A minibinder for the exonuclease Cas4

Our target was Cas4, a CRISPR-associated exonuclease from Archaea. The site spanned several helices and loops, mixing aromatic side chains with acidic and basic ones.

The target sequence: MIDVSDISQFLYCPRKIYFMKVLGIRMSKPKMEFGRDVHEEMYAKFKRRKSLKSYDILENVYLESERYHLKGFVDLILKSENEIIPVDIKFTRFDEIYYNWRMQIVAYAVLVEENFGIIVKRALIYNADKKEWREVEIFPEDRKMLKKIVESIEDIVANERIPPKTESKKCNYCEMQKIC

The starting minibinder, 65 residues long: QDIEELMARANFFAAARITPEEFREMSPEFLRQLLRAVEVQRGEFKSEESYERLRNLIKDKLARQ

All structures and binding changes here were computed, with nothing measured at the bench. A script made each mutant from the template, meaning the best design so far, and replacements were always in the binder.

We began with Gln41Phe in helix 3. The glutamine lay against the target's Tyr98 and hydrogen-bonded to the backbone of Tyr99. The takeaway: predicted binding deteriorated sharply. Phenylalanine touched target Tyr99, but its ring could not supply that hydrogen bond, which probably explained the loss.

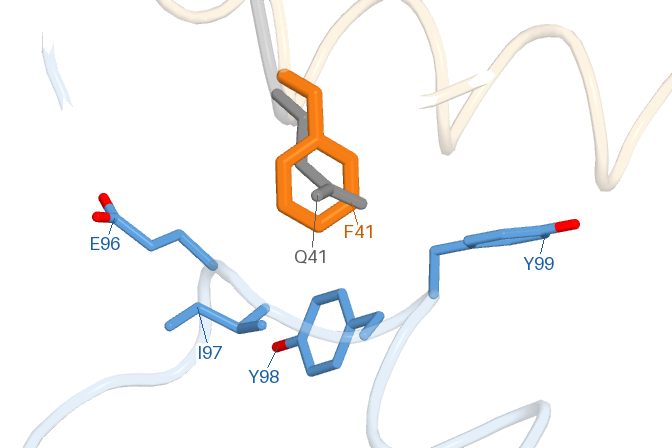
Gln41Phe near target Tyr98 and Tyr99, with the old side chain gray, the new one orange and target residues blue. Dashes in these pictures mark polar contacts in a single prediction; the text goes by what most predictions agree on, which may be fewer bonds.

Next came Gly43Asn, where glycine only grazed the target's Lys169. Introducing it kept predicted affinity about the same. Asparagine also just brushed that lysine, apparently adding little, and the template stayed.

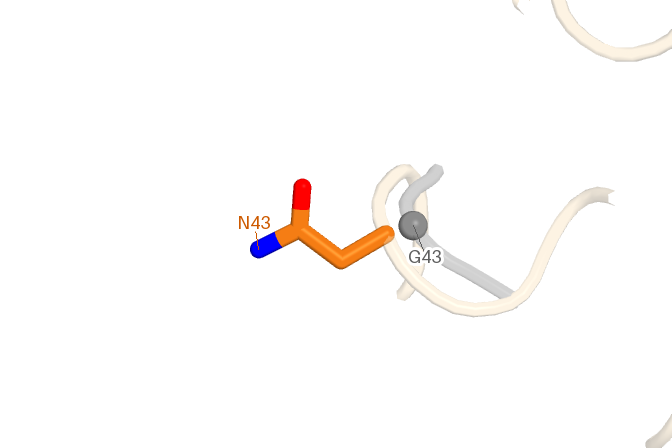
Gly43Asn, with no target residue near enough to draw.

Glu44Lys changed a helix 3 residue that formed a salt bridge with the target's Lys170. It likely made a far looser binder than the template, by the prediction. The two lysines still touched, but attraction had presumably become repulsion.

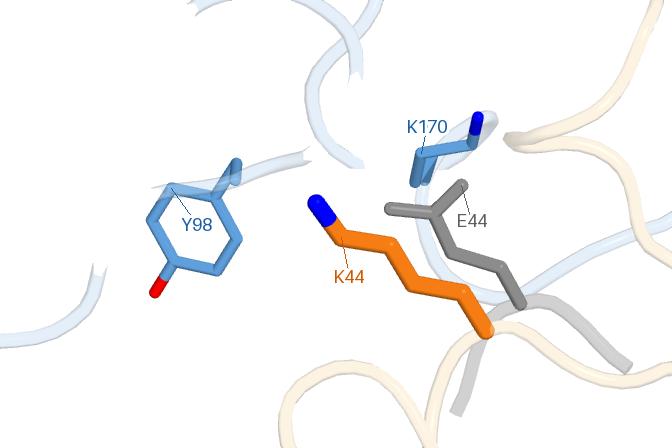
Glu44Lys near target Tyr98 and Lys170.

Ala14Met changed a helix 1 alanine with no consistent target contact. Here the takeaway was that predicted binding improved. Methionine reached the target's Tyr99 and Met145, plausibly covering hydrophobic surface that alanine could not, although binder Asn11 and Phe12 lost contacts. This mutant became the template.

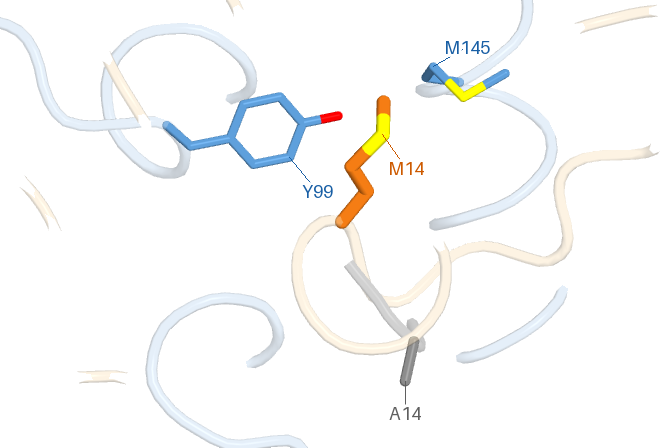
Ala14Met near target Tyr99 and Met145, with the old binder laid onto the new pose.

Then came Arg36Ala in helix 3, where arginine paired with the target's Glu96. Introducing it greatly lowered predicted affinity. Alanine made no lasting contact, so losing the positive charge beside that glutamate was a likely cause.

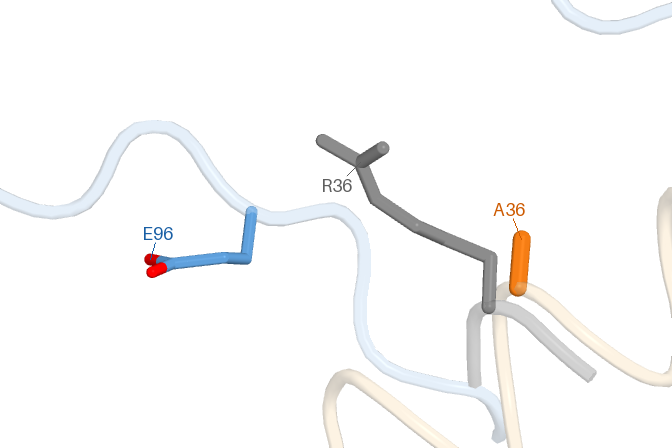
Arg36Ala near target Glu96.

Glu44Gly returned to the partner of target Lys170. It was expected to make the binder much looser than the template. Glycine only skimmed target Ser168 and Lys170, and binder Met14 lost both its contacts. Removing the acid probably hurt, and glycine may also have loosened the helix.

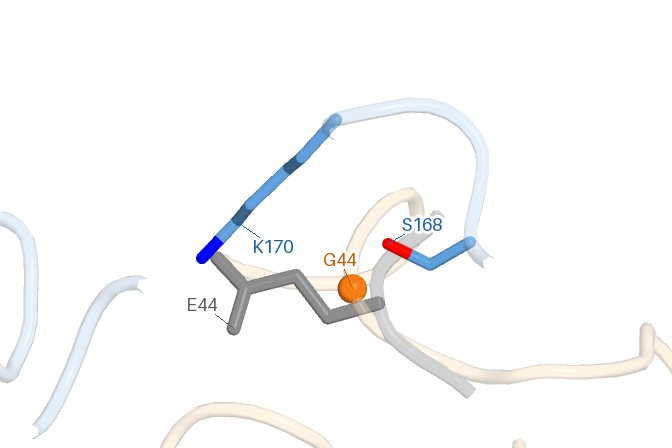
Glu44Gly near target Ser168 and Lys170.

The next mutant combined Glu22Gln, Val40Gly and Glu44Tyr. Glu22, in helix 2, formed a salt bridge with target Lys148, Val40 rested on target Glu96 and Tyr98, and Glu44 paired with target Lys170. The takeaway: computed binding deteriorated badly. The binder could not be placed reliably, leaving no new contacts to read. Losing both acids was a plausible cause, but no replacement could be blamed alone.

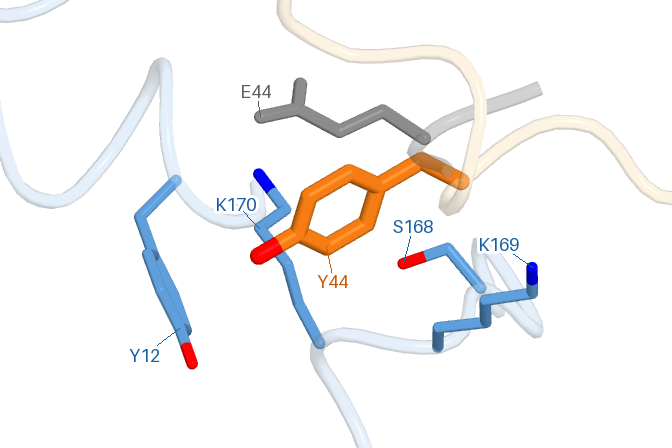
Glu44Tyr near target Ser168, Lys169 and Lys170, with the mutant laid onto the earlier design's pose.

Arg36Lys, Val40Ala and Gln65Asn came together. The arginine paired with target Glu96, the valine touched target Glu96 and Tyr98, and the terminal glutamine had no regular partner. Introducing them left predicted affinity roughly level, and the template stayed. Ala40 retained both contacts, while Lys36 kept a positive charge just within reach of target Glu96. Binder Glu44 lost its salt bridge but gained a backbone hydrogen bond with target Lys169, perhaps compensating.

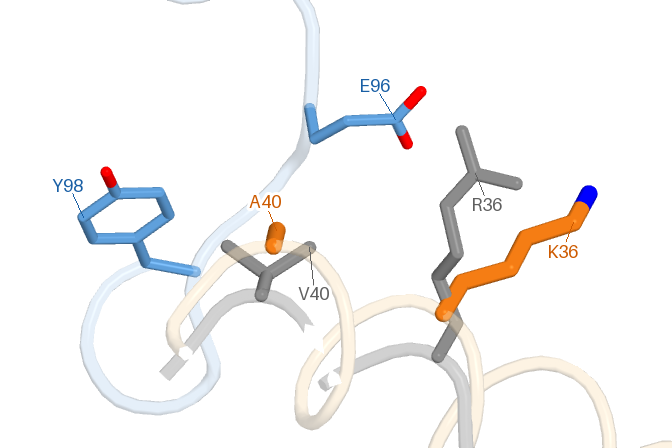
Val40Ala and Arg36Lys near target Glu96 and Tyr98.

Ile18Gln, Phe30Ser and Arg36Ile followed. Ile18, in a loop, touched target Met145; Phe30, in helix 3, lay across target Phe139, Glu141 and Asp142; and Arg36 paired with target Glu96. Together they likely made a far looser binder than the template, as modelled. No trustworthy arrangement emerged, possibly because two hydrophobic contacts and a charge pair went at once.

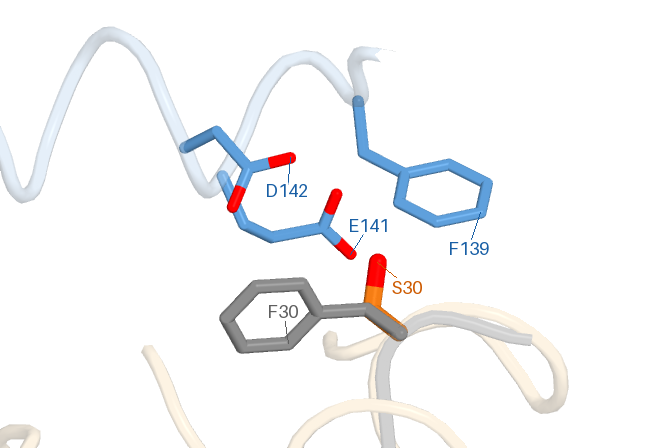
Phe30Ser near target Phe139, Glu141 and Asp142, with the mutant laid onto the earlier design's pose.

Glu22Ser changed only the salt-bridge partner of target Lys148. The takeaway this time was a steep deterioration in predicted binding. Even the binder's position became uncertain. Serine is short and uncharged, which suggested that the glutamate's reach and charge helped anchor the complex.

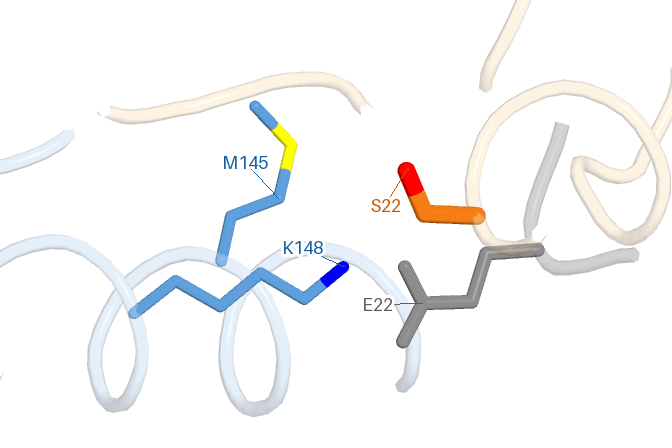
Glu22Ser near target Met145 and Lys148.

Next were Glu22Asp, Val40Phe and Gln41Arg. On the target, the glutamate met Lys148, the valine Glu96 and Tyr98, and the glutamine Tyr98 and the Tyr99 backbone. Introducing the three lowered expected affinity severely, with no dependable placement of the binder. The shorter acid may have fallen short, or the larger residues may have crowded the target's loop.

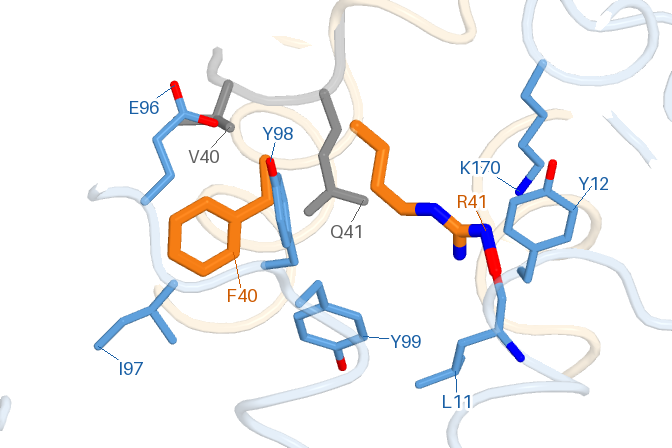
Val40Phe and Gln41Arg near target Glu96, Tyr98 and Tyr99.

Another mutant carried Phe13His, Ala37Val and Glu44Ser. Phe13 in helix 1 leaned on target Tyr99, Ala37 in helix 3 grazed it, and Glu44 paired with target Lys170. The prediction was a looser binder than the template. His13 now touched target Lys170, Ser44 hydrogen-bonded to it, and Val37 sat against target Tyr99. These contacts perhaps failed to repay the lost charge and aromatic packing, though the effects could not be separated.

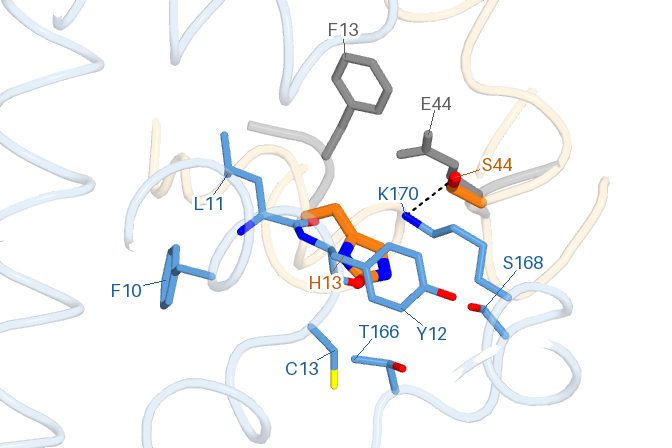
Phe13His and Glu44Ser near target Phe10, Ser168 and Lys170, with the old binder laid onto the new pose.

Then came Ala15Gly, Ala37Asp and Glu44Asp. Ala15, in a loop, rested on target Phe10, Ala37 grazed target Tyr99, and Glu44 paired with target Lys170. The takeaway: predicted binding improved. Asp37 met target Tyr99 and formed a salt bridge with Arg102. Asp44 lacked the old salt bridge, but still touched target Lys170 and made a backbone hydrogen bond with Lys169. Gly15 made only glancing contacts, while binder Met14 traded packing against target Tyr99 for a backbone hydrogen bond to it. The new charge pair was an attractive explanation, but no mutant isolated it. All three replacements entered the template.

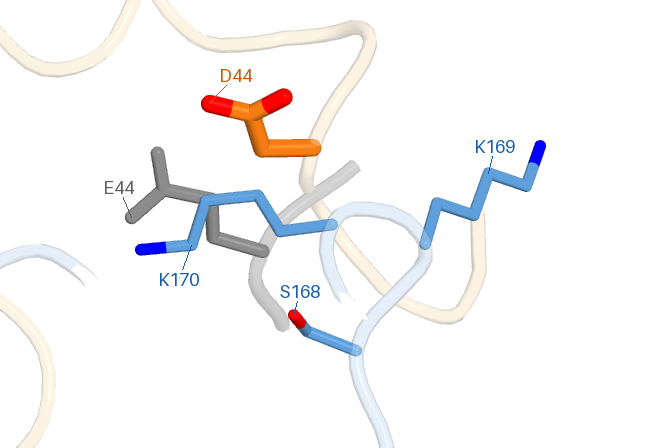
Glu44Asp near target Ser168, Lys169 and Lys170.

Phe30Tyr added a hydroxyl to a ring that now touched target Phe139, Glu141, Asp142 and Met145. Introducing it kept computed affinity about level, and it was not carried forward. Tyrosine held the first two contacts while binder Ile18 regained target Met145, suggesting that either ring could serve.

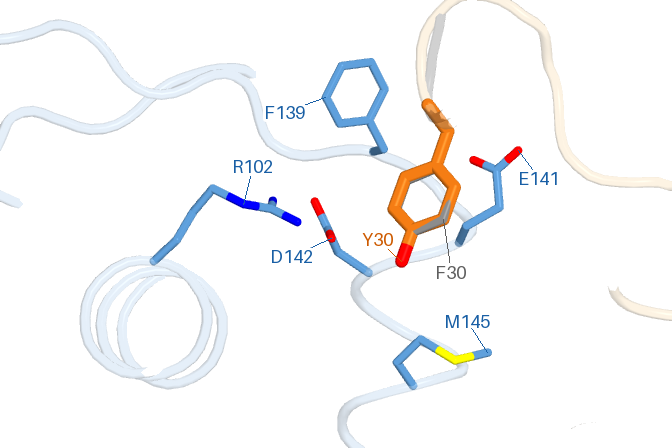
Phe30Tyr near target Phe139, Glu141, Asp142 and Met145.

Pro20Lys changed a helix 2 residue without a stable target contact. The binder was predicted to be neither tighter nor looser than the template, which stayed. Lysine found no partner either, presumably because it lay outside the interface.

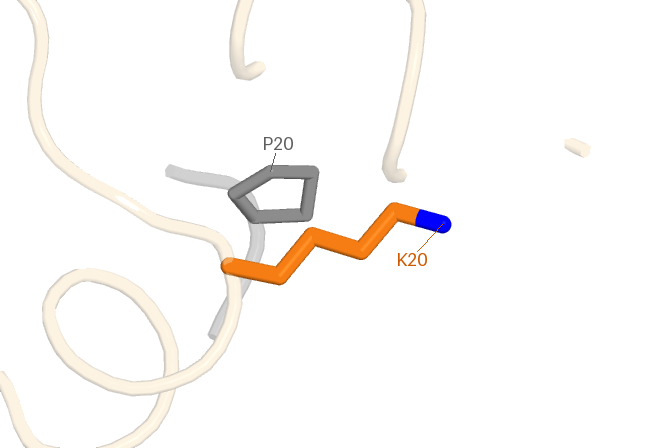
Pro20Lys, with no target residue near enough to draw.

Met26Phe changed a loop residue that brushed target Glu141. The takeaway was that modelled binding held steady. Phenylalanine met that glutamate more fully, but a nonpolar ring probably gained little from an acid, and the replacement was not kept.

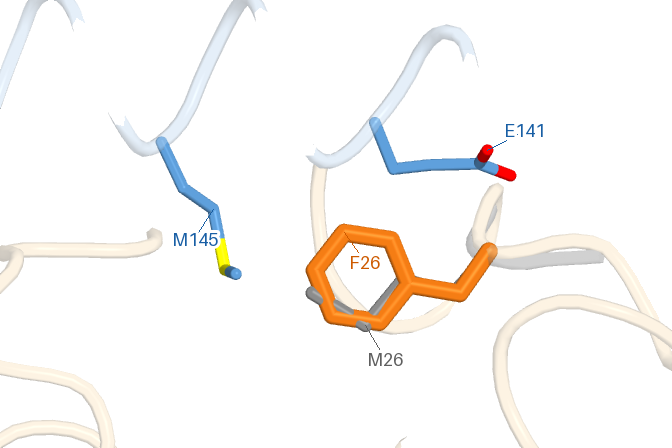
Met26Phe near target Glu141 and Met145.

So the best design carried Ala14Met, Ala15Gly, Ala37Asp and Glu44Asp. Its predicted binding was far better than the start's, and its interface was modelled with confidence.

The final sequence: QDIEELMARANFFMGARITPEEFREMSPEFLRQLLRDVEVQRGDFKSEESYERLRNLIKDKLARQ

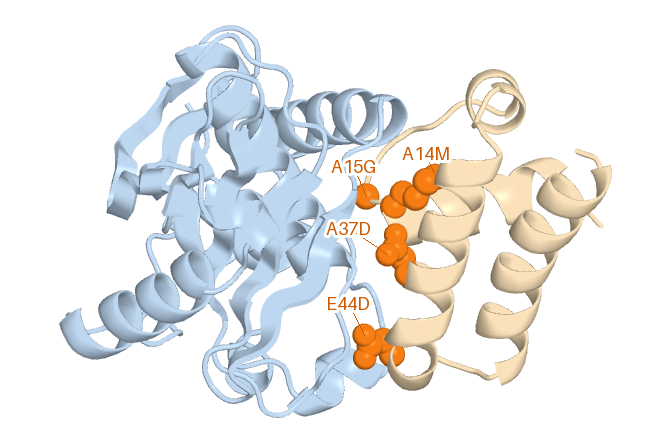
The final complex, with the target pale blue, the binder pale orange and side chains that differ from the start as orange spheres.

What, then, did this target want? The predictions favored complementary charges: glutamate at binder position 22 facing target Lys148, a positive residue at 36 near target Glu96, and an acid at 44 near target Lys170, even without a salt bridge. Aspartate at 37, facing target Arg102, was favored as part of a group.

Between those charges, they favored methionine at binder position 14, beside target Tyr99 and Met145, and glutamine at 41 to hydrogen-bond with the target's backbone. Either phenylalanine or tyrosine suited position 30, against target Phe139, and valine or alanine suited 40. Positions 20, 26 and 43 tolerated what was tried. The things to avoid, by these predictions, were removing the charge at 22, 36 or 44, reversing it at 44, and trading the hydrogen bond at 41 for a nonpolar ring.